Client: The target is a sulfurtransferase TusA family protein from Thermoprotei.

Target sequence: MSSEKKRFTIDLEKEAVTCGGVVAAILTNLKRVKPGEELYVKAGEDQIKELNEILDLLNRHEIIKIITKYSDREYILMRLK

Starting nanobody, numbered sequentially: QVQLVESGGGLVQAGGSLRLSCTASGRTSSIKLIAWFRQAPGKERDRVSAIILMGGFTWYHDSVKGRFTISRDNAKNTVYLQMNSLKPEDTAVYYCAADTGDGPPTEDGYDYWGQGTQVTVSS

The predicted pose of the binder on its target:
């Protein structure tokens, strides 16, 4: 069953600390995600604004697409480019 | 208000190299993303490469991946497109464009554009 799409996971409460912020954590992980692959993102409540800003930028430029929005802090994205 | 000026275009033989520059002025701190586009005669405008200025994430169209490199110099408010192993099909007018999020709504999210620089690759 190797035909399933890969899904990467980012826990921003943990990874933003090690990556130097929300934007850095998302972009570092996105570099590993190929077009057509998915990215699960979960953020803390104090990260919502920065998360929304970077997701809007990435979506606006068709780098990603929001597949599922579970809440303002929890998404499944797909890399498009 | 942002102004973008491209430079570095010209005539080059196939296999050669050019470096394009996109210099920004005005409210440059508002710029979130710079992209390079190209348009050849009779063709639609294509996105070639982009860079997200915070964090330095870069993107390349498949036709230029491995040959072109986008980079930036924050001190000079300049984004570069290094073009190596040039082919005649790279011949086009090259434009830089910026997304600041503060301009008028646009179809593709770019609110400021340069006037373009011609790149011609001879066989």
């Amino acid at each position: 069953m190797s035909s399933e799409k890969k899904r990467f996971t980012i826990d921003l409460e943990k990874e933003a600390v090690t990556c130097g912020g929300v934007v850095a954590a998302i972009l570092t992980n996105l570099k590993r995600v190929k077009p057509g692959e998915e990215l699960y993102v979960k953020a803390g409540e104090d990260q919502i604004k920065e998360l929304n800003e970077i997701l809007d930028l990435l979506n606006r430029h068709e780098i990603i697409k929001i597949i599922t929005k579970y809440s303002d802090r929890e998404y499944i994205l797909m890399r498009l480019k | 208000q942002v102004q973008l000026v491209e430079s570095g275009g010209g005539l080059v033989q196939a296999g050669g190299s050019l470096r394009l520059s996109c210099t920004a002025s005005g409210r440059t701190s508002s710029i979130k993303l710079i992209a390079w586009f190209r348009q050849a005669p009779g063709k639609e405008r294509d996105r070639v490469s982009a860079i997200i200025l915070m964090g330095g994430f870069t993107w390349y169209h498949d036709s230029v991946k491995g040959r072109f490199t986008i980079s930036r110099d924050n001190a000079k408010n300049t984004v570069y497109l290094q073009m190596n192993s040039l082919k005649p099909e790279d011949t086009a007018v090259y434009y830089c464009a910026a997304d600041t999020g503060d301009g008028p709504p646009t179809e593709d999210g770019y609110d400021y554009w340069g006037q373009g620089t011609q790149v011609t690759v001879s066989s």

Consultant: All structures and binding effects here are predicted by computation rather than measured.

Client: What does F57N/D108E do to the starting nanobody?

Consultant: It is predicted to be strongly deleterious. F57, in CDR2, nestles against the target's L27, L30, K31, I63 and R79, while D108 in CDR3 only grazes target R60 and H61. The mutant cannot be placed reliably, but small, polar asparagine probably covers that largely hydrophobic patch poorly.

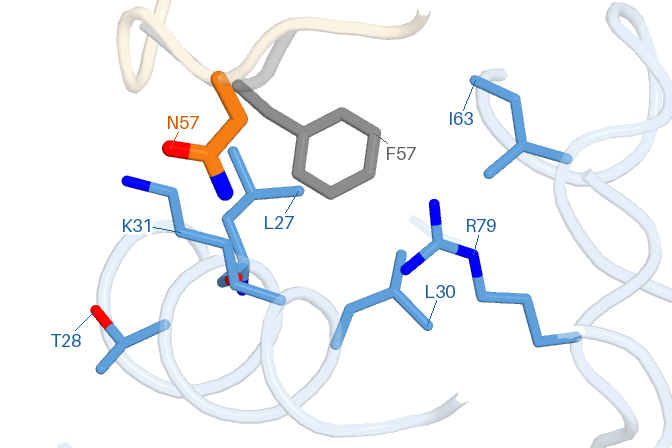
F57N overlaid on the earlier pose near target L27, L30 and I63, with the old side chain gray, the new one orange and target residues blue. Here and below, any dashes link polar atoms that lie close in one sampled model; a bond that most other predictions lack is treated as absent in the text.

Client: And I52L/F57R?

Consultant: The modelled interaction gets much weaker, with no dependable pose. I52, also in CDR2, rests on the target's L27 and L57, and leucine changes its branching. Arginine replaces the neighboring aromatic ring with a positive charge, which target K31 and R79 may repel.

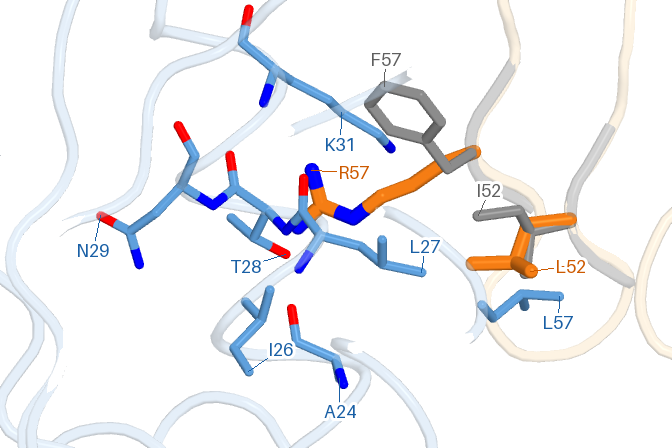
I52L/F57R overlaid on the earlier pose near target L27, K31 and L57.

Client: What about L33Q/Y110D?

Consultant: That mutant is far less likely to bind, by the model. L33 in CDR1 and Y110 in CDR3 both lie against the target's H61, and the tyrosine also hydrogen-bonds to it. The new arrangement is uncertain, but two polar replacements plausibly strip the histidine of its nonpolar cover.

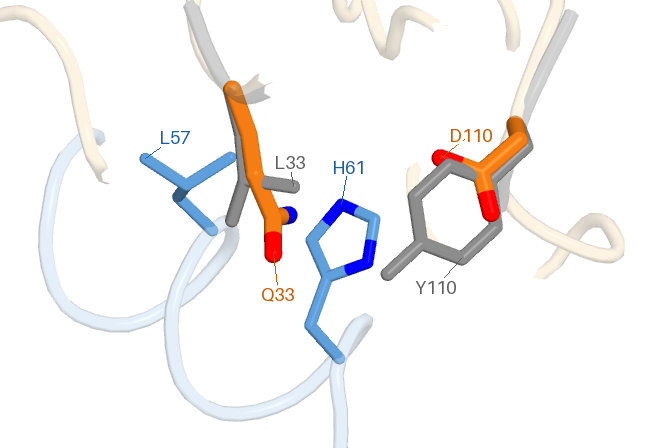
L33Q/Y110D overlaid on the earlier pose beside target L57 and H61.

Client: How does L33R/I52L fare?

Consultant: It is expected to be a much weaker binder, and no clear pose emerges. Arginine puts a long, charged chain where leucine met target H61, near the positive R60. Reshaping the binder's I52 could also contribute.

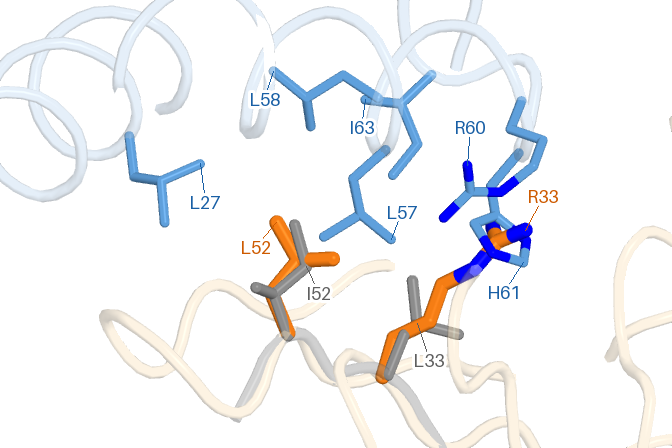
L33R/I52L overlaid on the earlier pose near target L27, L57, R60 and H61.

Client: What happens with K32R/F57V?

Consultant: It is predicted to bind more weakly. K32 in CDR1 leans on target L57 close to target R60, and arginine retains that pairing of like charges. Valine stays hydrophobic but may be too short to span the patch F57 covered, though the mutant's contacts are unresolved.

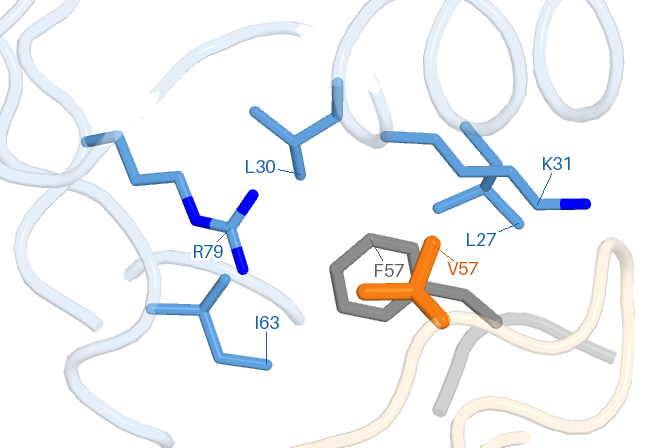
F57V with target L27, L30, K31, I63 and R79.

Client: And K32R/I52L?

Consultant: The pair is predicted to be strongly deleterious. Both mutations preserve their chemical class, and without a trustworthy pose the contacts don't explain the drop. Every mutant containing I52L has fared badly, hinting that shape matters against target L27 and L57, but it has never been changed alone.

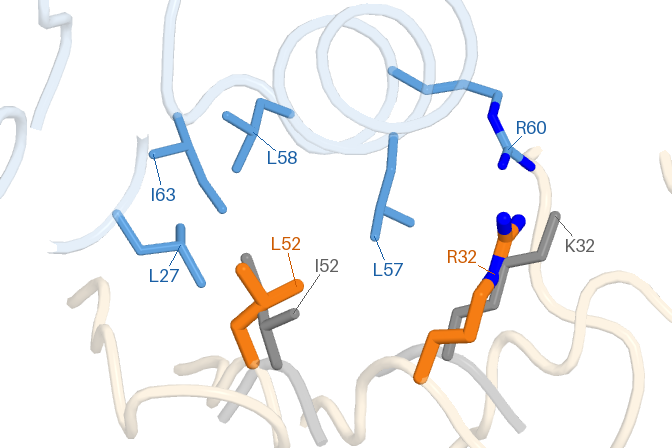
K32R/I52L with target L27, L57 and R60.

Client: What does L33I/D99E give?

Consultant: A far weaker modelled interaction. D99 in CDR3 forms a salt bridge with target R60, and both touches and hydrogen-bonds to H61. Glutamate carries the same charge one carbon farther out, while isoleucine reshapes the binder's L33 contact with that histidine. No reliable pose results, so a need for precise geometry is only an inference.

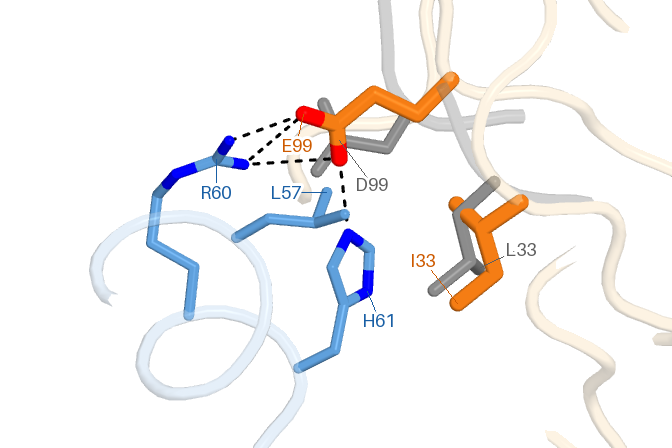
L33I/D99E with target L57, R60 and H61.

Client: How about G55S/F57P?

Consultant: By the model, binding becomes much less likely, and the placement is unclear. G55 in CDR2 just brushes target L27 and K31. Serine reduces backbone freedom there, and proline both constrains the loop and removes the F57 ring, so either could disturb the fit. The starting nanobody remains the running best.

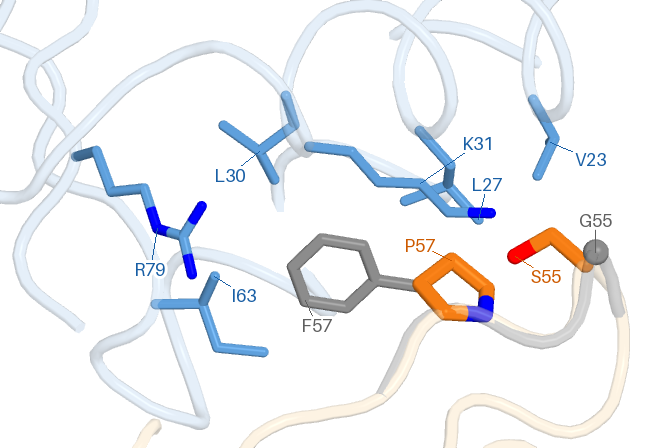
G55S/F57P overlaid on the earlier pose near target L27, L30, K31 and I63.

Client: What about G109S/Y110F?

Consultant: It is predicted to be beneficial and becomes the running best. In CDR3, G109 hardly met target R60 and H61, whereas serine hydrogen-bonds to the R60 backbone. F110 gives up tyrosine's hydrogen bond to H61 but keeps a ring against it. The binder's framework residue R47, already bonded to the H61 backbone, gains another hydrogen bond to that residue. The hydroxyl at 110 thus seems dispensable here, although neither mutation can take sole credit.

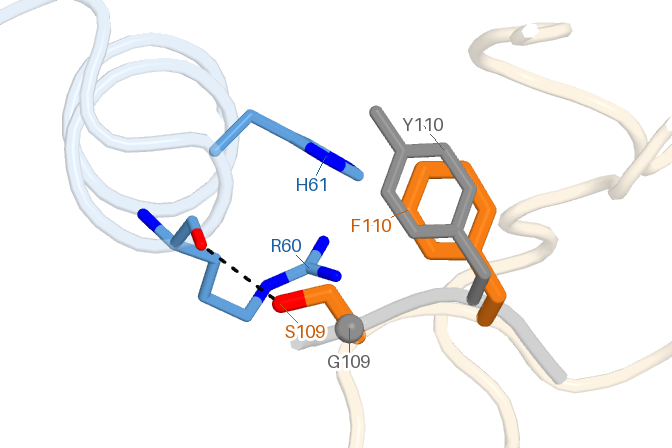
G109S/Y110F with target R60 and H61.

Client: Building on that, what does G56D/F57Y do?

Consultant: This mutant is predicted to bind more tightly, so both mutations join the running best. G56 in CDR2 had no lasting target contact, but aspartate makes a salt bridge and a backbone hydrogen bond with target K31. Y57 keeps the aromatic contact with target L27, L30, K31 and I63, and adds hydrogen bonds to R79 and the K81 backbone.

Elsewhere, the binder's R47 and S109 lose their hydrogen bonds to the target backbone. The gains presumably outweigh this, with an acid and a hydroxyl suiting the basic rim of the hydrophobic patch.

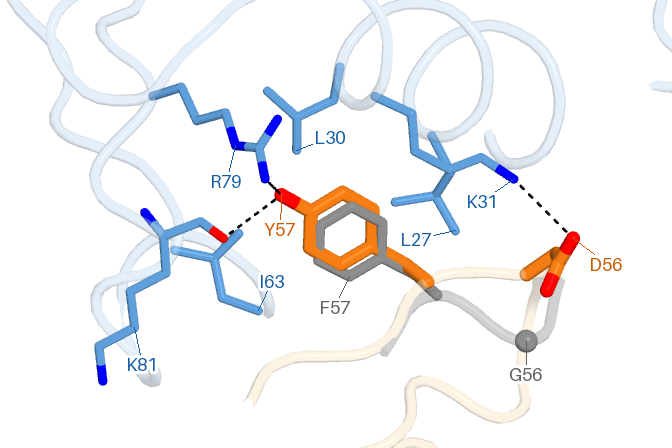
G56D/F57Y with target L27, L30, K31, I63, R79 and K81.

Client: And D99S/F110Y on that design?

Consultant: The modelled interaction weakens sharply, leaving no credible pose. Serine is short and uncharged, so it cannot reproduce D99's salt bridge to target R60. Tyrosine at 110 was compatible with target H61 in the starting design, making the lost aspartate the likelier cause.

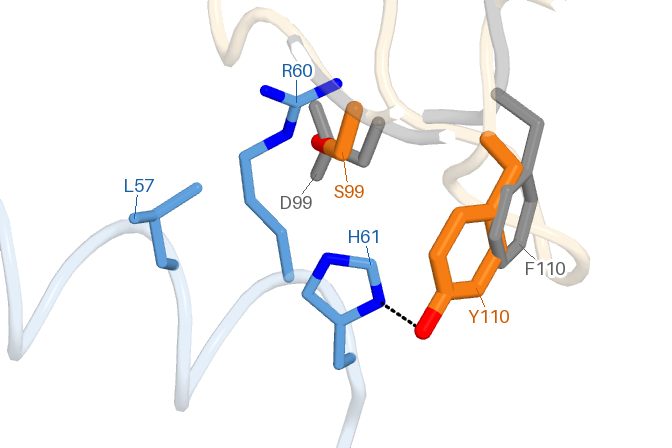
D99S/F110Y with target L57, R60 and H61.

Client: How does I52S/S109H compare with the running best?

Consultant: It is expected to be a far weaker binder. The binder's I52 now sits against target L27 and I63, and serine removes most of that nonpolar bulk. S109 by now only skims target R60 and H61, where histidine might crowd them. The pose is too uncertain to separate these effects.

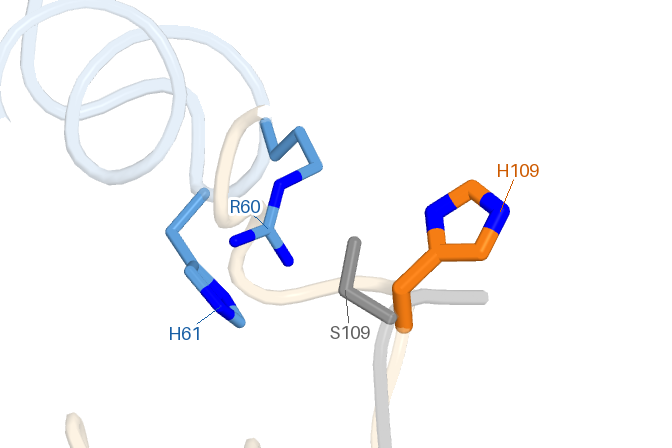
S109H overlaid on the earlier pose beside target R60 and H61.

Client: What about W59E/D99Q?

Consultant: It is predicted to be highly deleterious. W59 in CDR2 lies along the target's K81. Glutamate could in principle pair with that lysine, but sacrifices the broad ring, while glutamine at 99 removes the charge facing target R60. No convincing pose supports a compensating salt bridge.

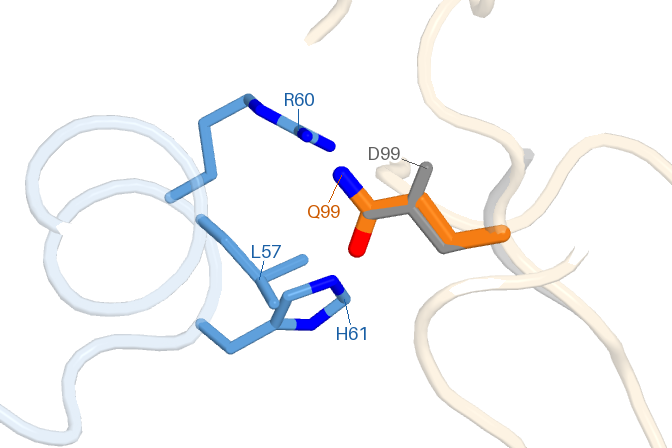
D99Q overlaid on the earlier pose near target L57, R60 and H61.

Client: What happens with G55F/D99W?

Consultant: The model makes it much less likely to bind and settles on no pose. G55 now just grazes target L27, and a ring there may strain the loop instead of adding useful contact. Tryptophan at 99 swaps a compact partner for target R60 and H61 for a bulky, uncharged one.

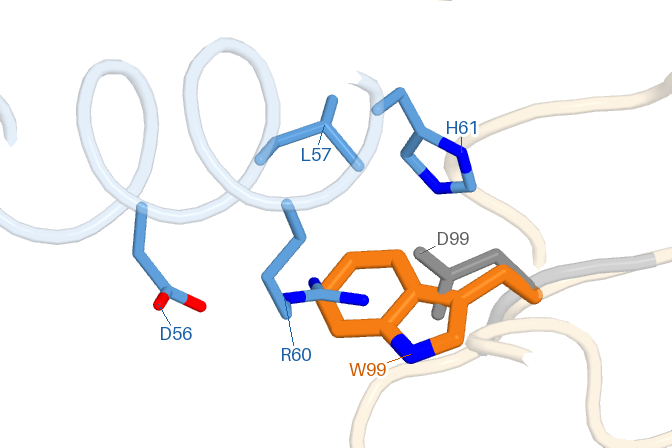
D99W overlaid on the earlier pose near target L57, R60 and H61.

Client: And G55L/G101T?

Consultant: It is predicted to bind far more weakly. G55 and CDR3's G101 make only glancing contact, with target L27 and R60 respectively, so lost contacts explain little, and the new ones are unknown. The loops may need glycine's flexibility or small size at one or both positions.

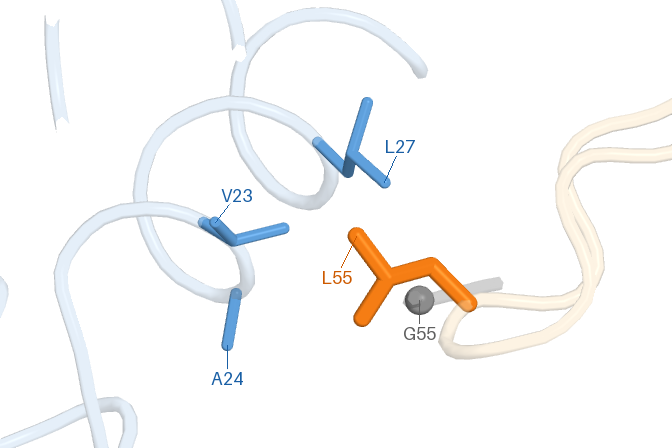
G55L with target V23, A24 and L27.

Client: What does I52M/D99I do?

Consultant: The modelled interaction again gets much weaker, without a reliable pose. Methionine offers target L27 and I63 a more flexible, unbranched chain. Isoleucine at 99 can supply neither the salt bridge to target R60 nor the side-chain hydrogen bonding that suits H61.

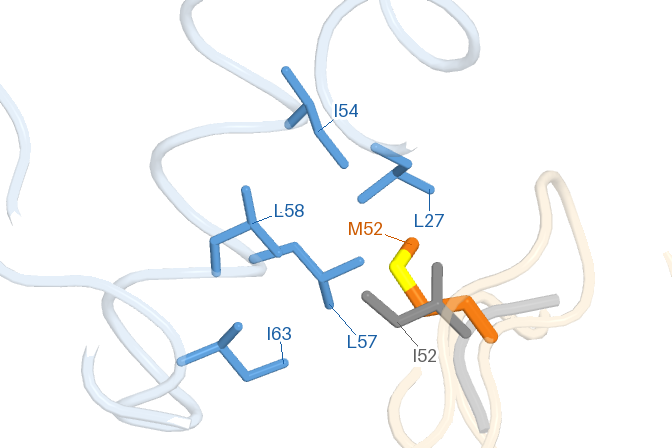
I52M with target L27, L57 and I63.

Client: Which design is best overall?

Consultant: The one carrying G56D/F57Y/G109S/Y110F. It is expected to be a much stronger binder than the starting nanobody, with moderate confidence in its predicted interface.

Final sequence: QVQLVESGGGLVQAGGSLRLSCTASGRTSSIKLIAWFRQAPGKERDRVSAIILMGDYTWYHDSVKGRFTISRDNAKNTVYLQMNSLKPEDTAVYYCAADTGDGPPTEDSFDYWGQGTQVTVSS

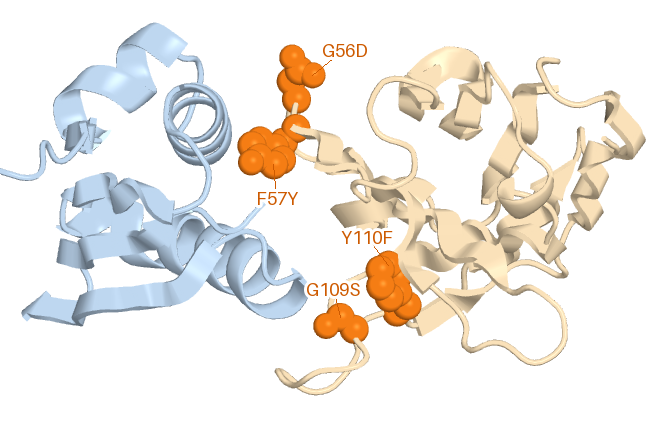
The final complex, with the target pale blue, the binder pale orange and side chains that differ from the start as orange spheres.

Client: So what does this target want from a binder?

Consultant: The predictions favor covering two areas. At the target's helical L27, L30 and K31 and loop residue I63, they favor an aromatic ring at binder position 57, with isoleucine at 52 alongside. Tyrosine at 57 also reaches target R79 and K81, and comes paired with aspartate at 56 for K31. The binder's M54 and W59 extend the contact to target V23 and K81.

At the target's helical R60 and H61, they favor aspartate at binder position 99, with leucine at 33 and an aromatic ring at 110 against the histidine, and R47 hydrogen-bonding to it. The best design pairs phenylalanine at 110 with serine at 109, though that serine's hydrogen bond does not persist.

They disfavor losing the ring at binder position 57, replacing D99 even with glutamate, altering L33 or I52, and adding a side chain at G55. Since every mutant carries two mutations, these position-by-position preferences remain inferences.